# Mutating an antibody Fv against a Flavobacterium DUF7674 protein

The target is a DUF7674 family protein from Flavobacterium sp., or possibly one domain of it.

Target sequence: MKNQITNVYKQAERLAAITKTAIILGNITRAKKCLSVAESLFVSGTKETQNAITNVYVFSISQFIELR

Starting heavy (HC) and light (LC) variable domains, each numbered sequentially: VH: EVQLQQSGPELVKPGASVKISCKASGYTFTDYQMNWVKQSHGKSLEWIGDIDPEDGDTSYNQKFKARATLTVDKSSSTAYMELRSLTSEDSAVYYCVKMNNMDPEDKSVEVWGTGTTVTVSS VL: DIVMTQSPASLAVSLGQRATISCRASKSLLDDGLQLAHWYQQKPGQPPKLLIYLASHLYSGVPVRFSGSGSGTDFTLNIHPVEEEDVATYYCQHRQANSVTFGSGTKLEIK

Predicted structure:
């Protein structure tokens, strides 16, 4: 159970990194697809997945956009 | 295998338009922007613009924005570039390009189309 | 707009020696730790092929005798040892949202 929670948060971190890199490189189609993946995970996910999306992914992307 | 097959050579008069096709196969067409690049004989490459095949959203090099129009047909996995008001300076080879994501953790491939030669002559 | 200036315009190198090609950008290409400079090879009669991305990353299938370095505004492509099949024109490129810019090219010949 604890390893699954850690795994989901690490996956959210990785998706955030991929999304940010896509934006920097101008891969807008890829960035949009990454955002869609995050949305799907939130909509269909467990509470743990929903927490990872909001607290890691959305937070990381929001900070990234604010600093630009 | 990813392939971008372009339409054949075009011979046109000044002031006319051309519309070049680029048929994609071997990957999910809507997952990648389609780019267009001009190469004049003996000159460097110029980016014309790109299009997101999912929603048709476009970006253009300002040099071409007034005369170029990029479109897609999702049902046939085909991208199009129209260039209007042609002059002799537009004589070139035009490529469609599925560009690499440029991410070390992503193994996407970059593929250039077969090229379409446009000759503008009076 | 960012301008990419390559040098030299052409060079001739003996087989087995080192070829060094430079590219200078009019503005820093650093964004969030990424160096947004890339290198392409174009052999006669063929479209360009990606060699190096993000200044120093080798594209899949590219021989390790190609290497890239540089940061900010100054970037270098090295080919060592130069082989017969490396006769081509080399282009640097910058890529970001809504903008792709190529250098003017460097023609490599074997002397």
């Amino acid at each position: 159970m604890k390893n699954q929670i850690t795994n989901v948060y690490k996956q959210a971190e990785r998706l955030a990194a991929i999304t940010k890199t896509a934006i920097i490189l101008g891969n807008i189609t890829r960035a949009k697809k990454c955002l869609s993946v995050a949305e799907s995970l939130f909509v269909s996910g467990t509470k743990e997945t929903q927490n990872a999306i909001t607290n890691v992914y959305v937070f990381s992307i929001s900070q990234f956009i604010e600093l630009r | 295998e990813v392939q971008l097959q372009q339409s054949g050579p075009e011979l046109v008069k000044p002031g006319a338009s051309v519309k070049i096709s680029c048929k994609a196969s071997g990957y999910t067409f809507t997952d990648y922007q389609m780019n267009w690049v001009k190469q004049s004989h003996g000159k460097s490459l110029e980016w014309i613009g790109d299009i997101d095949p999912e929603d048709g959203d476009t970006s253009y090099n300002q040099k071409f924005k007034a005369r170029a129009t990029l479109t897609v047909d999702k049902s046939s996995s085909t991208a199009y570039m129209e260039l209007r008001s042609l002059t002799s300076e537009d004589s070139a080879v035009y490529y469609c390009v599925k560009m690499n994501n440029m991410d070390p953790e992503d193994k996407s491939v970059e593929v250039w189309g077969t090229g379409t030669t446009v000759t503008v002559s009076s | 707009d960012i301008v990419m200036t390559q040098s030299p315009a052409s060079l001739a190198v003996s087989l087995g020696q080192r070829a060094t090609i430079s590219c200078r950008a009019s503005k820093s290409l650093l964004d969030d730790g990424l160096q947004l400079a890339h290198w392409y090879q174009q052999k006669p009669g063929q479209p360009p092929k990606l060699l190096i991305y993000l200044a120093s990353h080798l594209y899949s299938g590219v021989p390790v005798r190609f290497s890239g370095s540089g940061s900010g505004t100054d970037f270098t492509l090295n080919i060592h040892p130069v082989e017969e099949e490396d006769v081509a024109t080399y282009y640097c490129q910058h890529r970001q949202a809504n903008s792709v810019t190529f250098g003017s090219g460097t023609k490599l010949e074997i002397k």

All structures and effects on binding described here come from computation, not measurement.

## HC Q33W

HC Gln33, in CDR-H1, hydrogen bonds to the backbone of target Gly26, Ile28 and Thr29 and lies against Asn27. With tryptophan in its place, the mutant ranks far worse than the starting design, which remains the working design. No reliable complex emerges, probably because the bulky indole cannot reproduce the amide's hydrogen bonds.

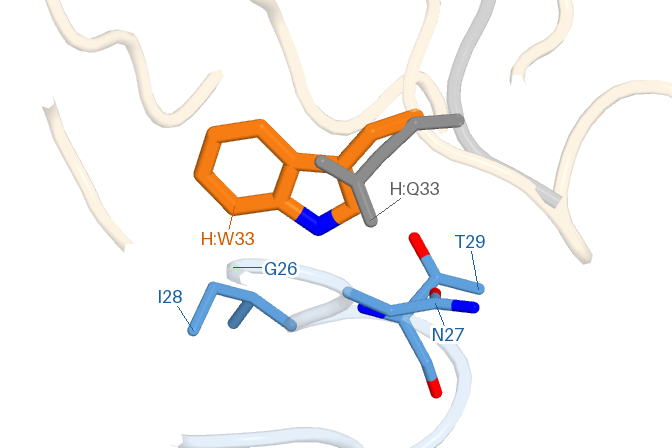
HC Q33W beside target Gly26 to Thr29, with the old side chain gray, the new one orange and target residues blue. Only one of the repeated predictions is pictured each time, with dashes for its possible hydrogen bonds; the text counts only contacts that most of the models share.

## HC T30W/LC Q96L

HC Thr30 in CDR-H1 grazes target Thr29 and Lys33, while LC Gln96 in CDR-L3 brushes target Ile24 to Gly26. Replacing both is predicted to diminish binding, and the pair is dropped. The binding geometry becomes uncertain, so neither hydrophobic replacement can be singled out.

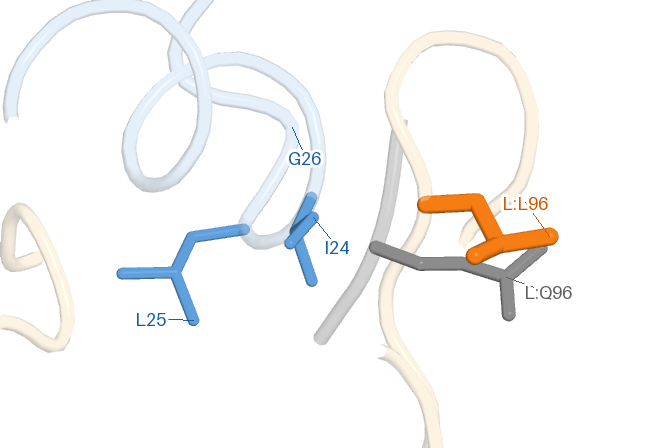
LC Q96L near target Ile24, Leu25 and Gly26.

## HC N101D/E105D

In CDR-H3, HC Asn101 rests against target Arg30 and hydrogen bonds through its backbone to Asn27; HC Glu105 has no lasting contact. The double aspartate mutant ranks about level with the working design and is not adopted. Asp101 and Asp105 form salt bridges with target Arg30 and Arg14, respectively, but the Asn27 bond and the bridge from HC Asp103 to Arg30 disappear. Gains and losses may simply cancel.

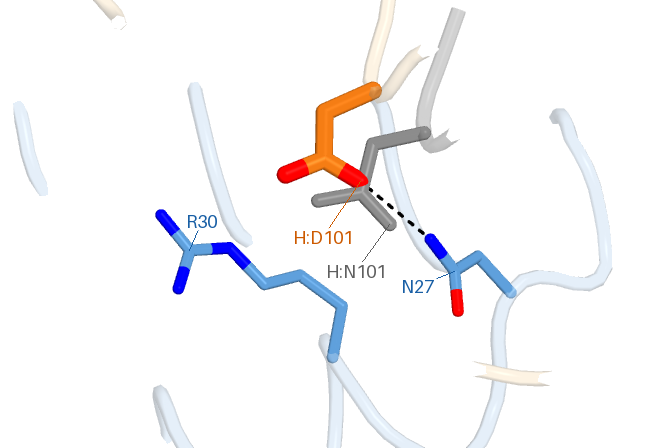
HC N101D with target Asn27 and Arg30.

## HC N100P

HC Asn100, in CDR-H3, only skims target Asn27. Proline here makes the Fv much less likely to bind, by the model, and is discarded. The mutant has no dependable placement on the target. Proline restricts the backbone and removes its NH, so it may distort the loop that presents the neighboring contact residues.

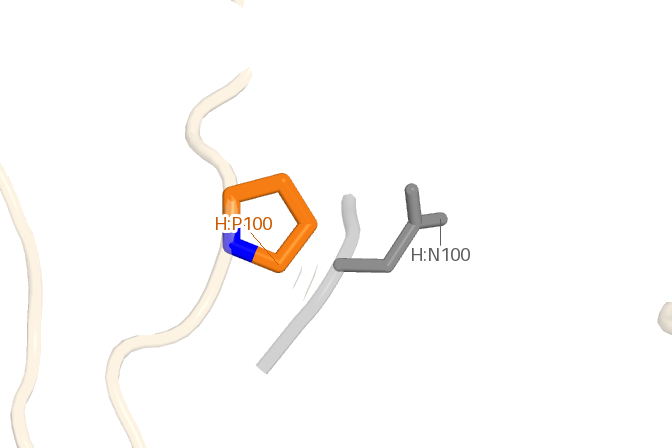
HC N100P laid onto the earlier design's pose, with no target residue close enough to draw.

## LC L34V/R95G

LC Leu34 in CDR-L1 leans on target Ile24, and LC Arg95 in CDR-L3 lightly touches Leu25. Predicted affinity is far lower for this mutant, so the working design stands. No convincing complex is found. Shorter side chains could leave this hydrophobic patch poorly covered, or glycine could loosen CDR-L3.

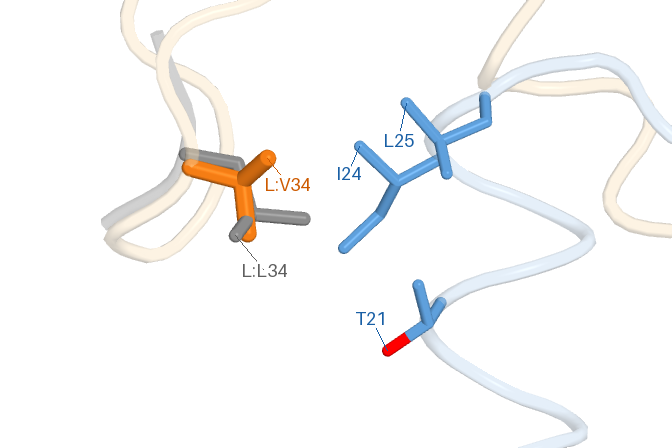
LC L34V laid onto the earlier design's pose, near target Thr21, Ile24 and Leu25.

## HC D57E/D103E

HC Asp57 in CDR-H2 forms a salt bridge with target Lys32, and HC Asp103 in CDR-H3 forms one with Arg30. Lengthening both is predicted to boost binding, and this mutant becomes the working design.

Both bridges persist, and Glu103 also lies against Arg30, while HC Asp106 gives up its bridge to that arginine. An extra methylene may let each carboxylate reach its partner more comfortably, although this mutant cannot apportion the benefit.

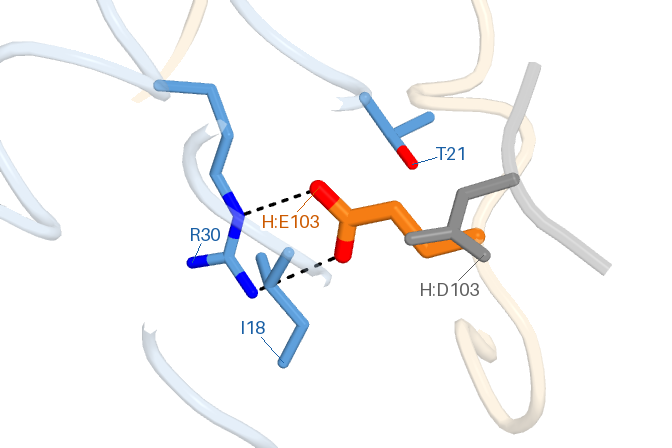
HC D103E with target Ile18, Thr21 and Arg30.

## HC Q33F/LC D31G

HC Gln33 still bonds to the target backbone around Gly26 to Thr29. LC Asp31, in CDR-L1, contacts target Ile24 and pairs with Arg68. The mutant ranks far lower and is set aside, with no well-defined binding mode. Phenylalanine cannot replace the amide's hydrogen bonds and glycine has no charge to offer Arg68, so either loss could be responsible.

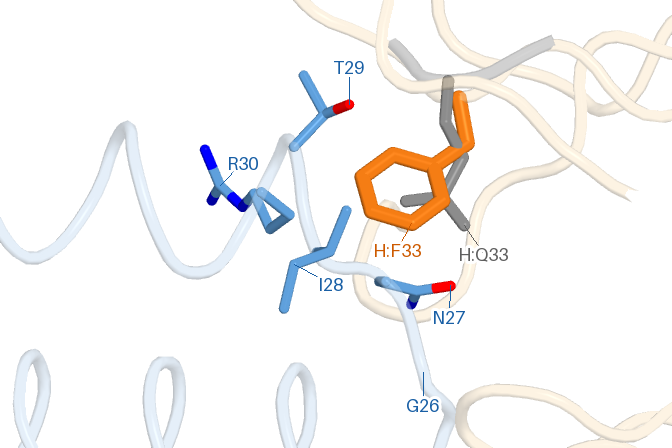
HC Q33F laid onto the earlier design's pose, beside target Gly26 to Arg30.

## LC D31E/L36P

LC Asp31 and Leu36, both in CDR-L1, sit against target Ile24, with Asp31 also bridging to Arg68. Together the mutations are predicted to diminish binding sharply, and neither is kept.

Glu31 and Pro36 retain those contacts, but LC Asp32 leaves Ile24 and HC Glu54 loses its bridge to target Lys33. The contacts explain little of so large a drop; proline may strain the loop.

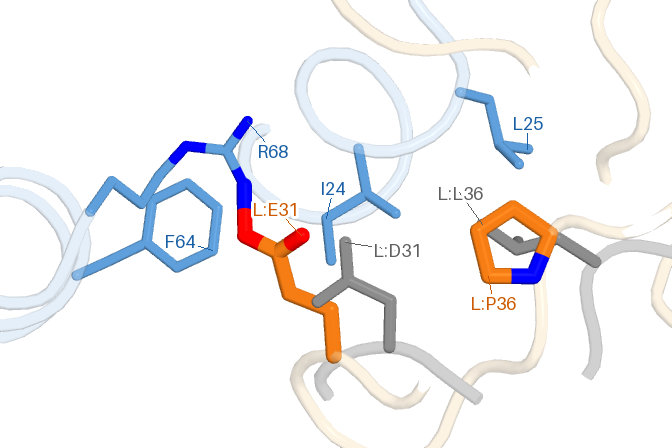
LC D31E/L36P with target Ile24, Leu25, Phe64 and Arg68.

## HC T30I/D50L

HC Thr30 has only glancing contact with target Thr29 and Lys33, as does HC Asp50, in CDR-H2, with Gly26. This mutant ranks much worse and is rejected. Its position on the target is unresolved. One or both polar residues may support the binding loops in ways that a hydrophobic side chain cannot.

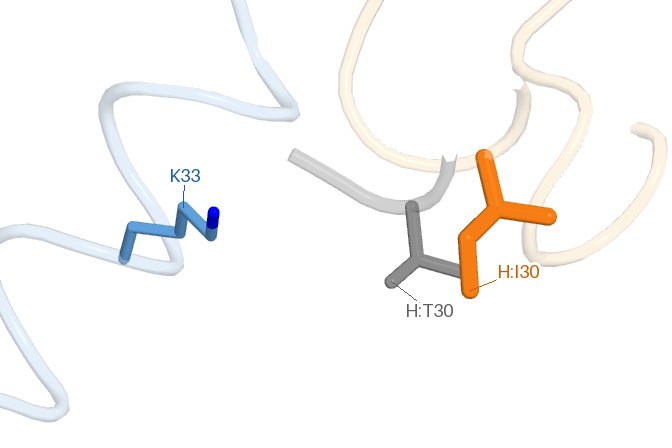
HC T30I near target Lys33.

## HC D31G/LC D31P

HC Asp31 in CDR-H1 pairs with target Lys33, while LC Asp31 pairs with Arg68 and touches Ile24. By the model, the mutant is far less likely to bind, leaving the working design unchanged. No trustworthy arrangement is obtained. Each mutation removes a charge partner and alters backbone flexibility, and these effects cannot be separated here.

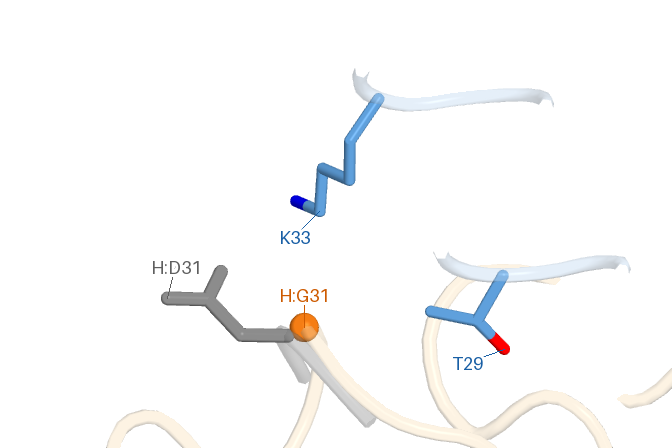
HC D31G laid onto the earlier design's pose, near target Thr29 and Lys33.

## HC E54D

HC Glu54, in CDR-H2, makes a salt bridge with target Lys33. The aspartate mutant ranks higher and takes over as the working design.

Asp54 itself holds no steady contact. Elsewhere, HC Gln33 settles against target Ile28 and Thr29, and HC Asn101 bonds to Asn27 through its side chain instead of its backbone. The shorter residue may permit better overall seating, but its own contacts do not explain the gain.

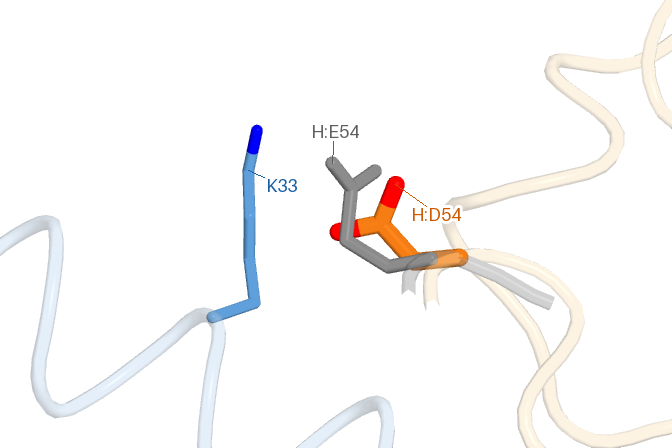
HC E54D with target Lys33.

## HC E103D

HC Glu103 now lies against target Ile18 as well as bridging to Arg30. Restoring aspartate gives a much lower predicted affinity, so glutamate stays.

Asp103 merely grazes target Thr21, Leu25 and Arg30, and contacts with Asn27 and Phe64 are lost elsewhere. Because the charge is unchanged, this single mutation points to length: in this background, glutamate seems necessary to reach both Ile18 and Arg30.

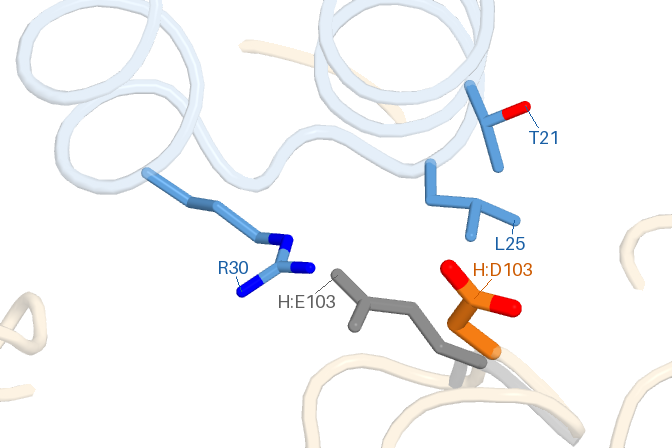
HC E103D, with the old binder laid onto the new pose, near target Thr21, Leu25 and Arg30.

## LC Q35N/A97P

LC Gln35 in CDR-L1 makes no persistent contact, whereas LC Ala97 in CDR-L3 shares a backbone-to-backbone hydrogen bond with target Ile24. The mutant ranks worse and is not carried forward.

Asn35 also stays clear of the target. Pro97 touches target Ile23, Gly26 and Ile28, but the hydrogen bond is gone, as is the contact between HC Met102 and target Leu25. Proline's lack of a backbone NH is a plausible cause, though it is not tested alone.

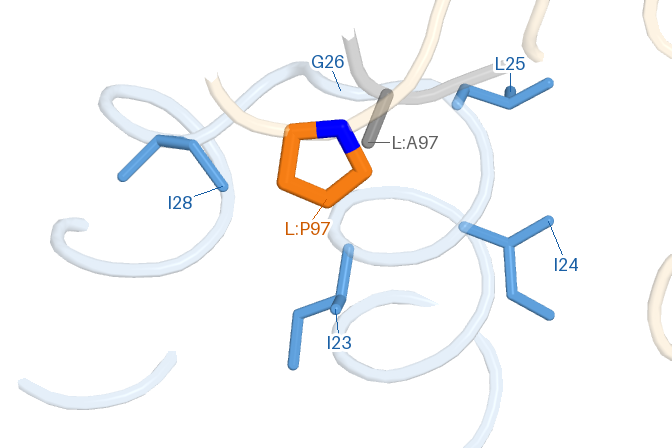
LC A97P beside target Ile23 to Gly26 and Ile28.

## LC L36V

LC Leu36 rests on target Ile24. Valine is predicted to diminish binding, and leucine is retained.

Val36 contacts target Leu25 instead, while LC Leu34 takes up contact with Ile24 and LC Arg95 shifts from Leu25 to Asn27. Leucine's longer reach probably covers the hydrophobic patch better, which would also fit the earlier result with proline.

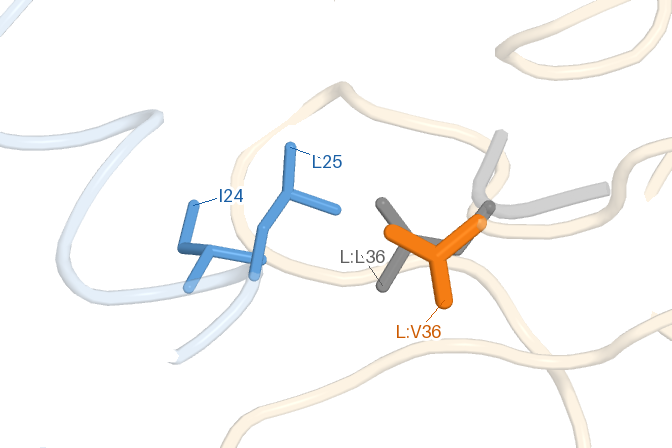
LC L36V with target Ile24 and Leu25.

## HC D55H/LC Y59E

HC Asp55 in CDR-H2 forms a salt bridge with target Lys32; LC Tyr59 in CDR-L2 has no sustained contact. The mutant ranks better and becomes the working design.

His55 lies against Lys32, which keeps HC Asp52 and Glu57 as charge partners, and LC Glu59 remains out of contact. HC Asp54 now bridges to target Lys33, and HC Met99 meets Asn27. Histidine may relieve crowding of negative charge in CDR-H2, while Glu59 may attract the basic site from a distance. Neither mutation is isolated.

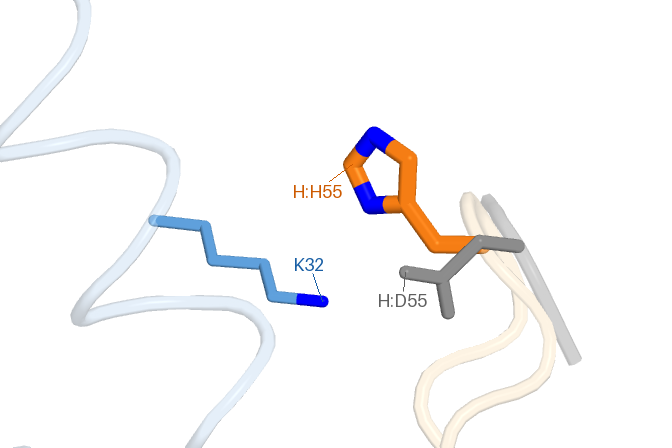
HC D55H with target Lys32.

## The final design

This last mutant is the best overall, carrying HC E54D/D55H/D57E/D103E and LC Y59E. It ranks far higher than the starting design, and its interface is predicted with confidence.

Final sequence: VH: EVQLQQSGPELVKPGASVKISCKASGYTFTDYQMNWVKQSHGKSLEWIGDIDPDHGETSYNQKFKARATLTVDKSSSTAYMELRSLTSEDSAVYYCVKMNNMEPEDKSVEVWGTGTTVTVSS VL: DIVMTQSPASLAVSLGQRATISCRASKSLLDDGLQLAHWYQQKPGQPPKLLIYLASHLESGVPVRFSGSGSGTDFTLNIHPVEEEDVATYYCQHRQANSVTFGSGTKLEIK

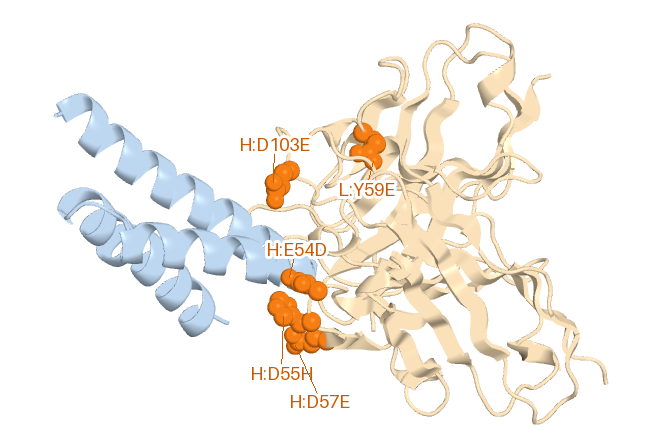
The final complex, with the target pale blue, the binder pale orange and side chains that differ from the start as orange spheres.

## What this target wants from a binder

The predictions favor acidic side chains facing the target's basic residues: HC Asp52 and Glu57 at Lys32, HC Asp31 and Asp54 at Lys33, HC Glu103 at Arg30, HC Glu105 at Arg14, and LC Asp31 at Arg68. Length matters alongside charge, with glutamate preferred at HC 103 and aspartate at HC 54. HC 55 need not be acidic.

They also favor glutamine at HC 33 to bond with the target backbone from Gly26 to Thr29, with HC Asn101 meeting target Asn27. The hydrophobic Ile24 and Leu25 are covered by LC Leu36 and HC Met102, while LC Ala97 keeps its backbone available to bond with Ile24.

The modelled results argue against aromatics at HC 33, shorter side chains at HC 103 or LC 36, and proline at HC 100. Other mutants that put proline, glycine or hydrophobic residues in place of polar loop residues also rank lower, as do those with proline at LC 36 or 97, although that evidence comes from paired mutations.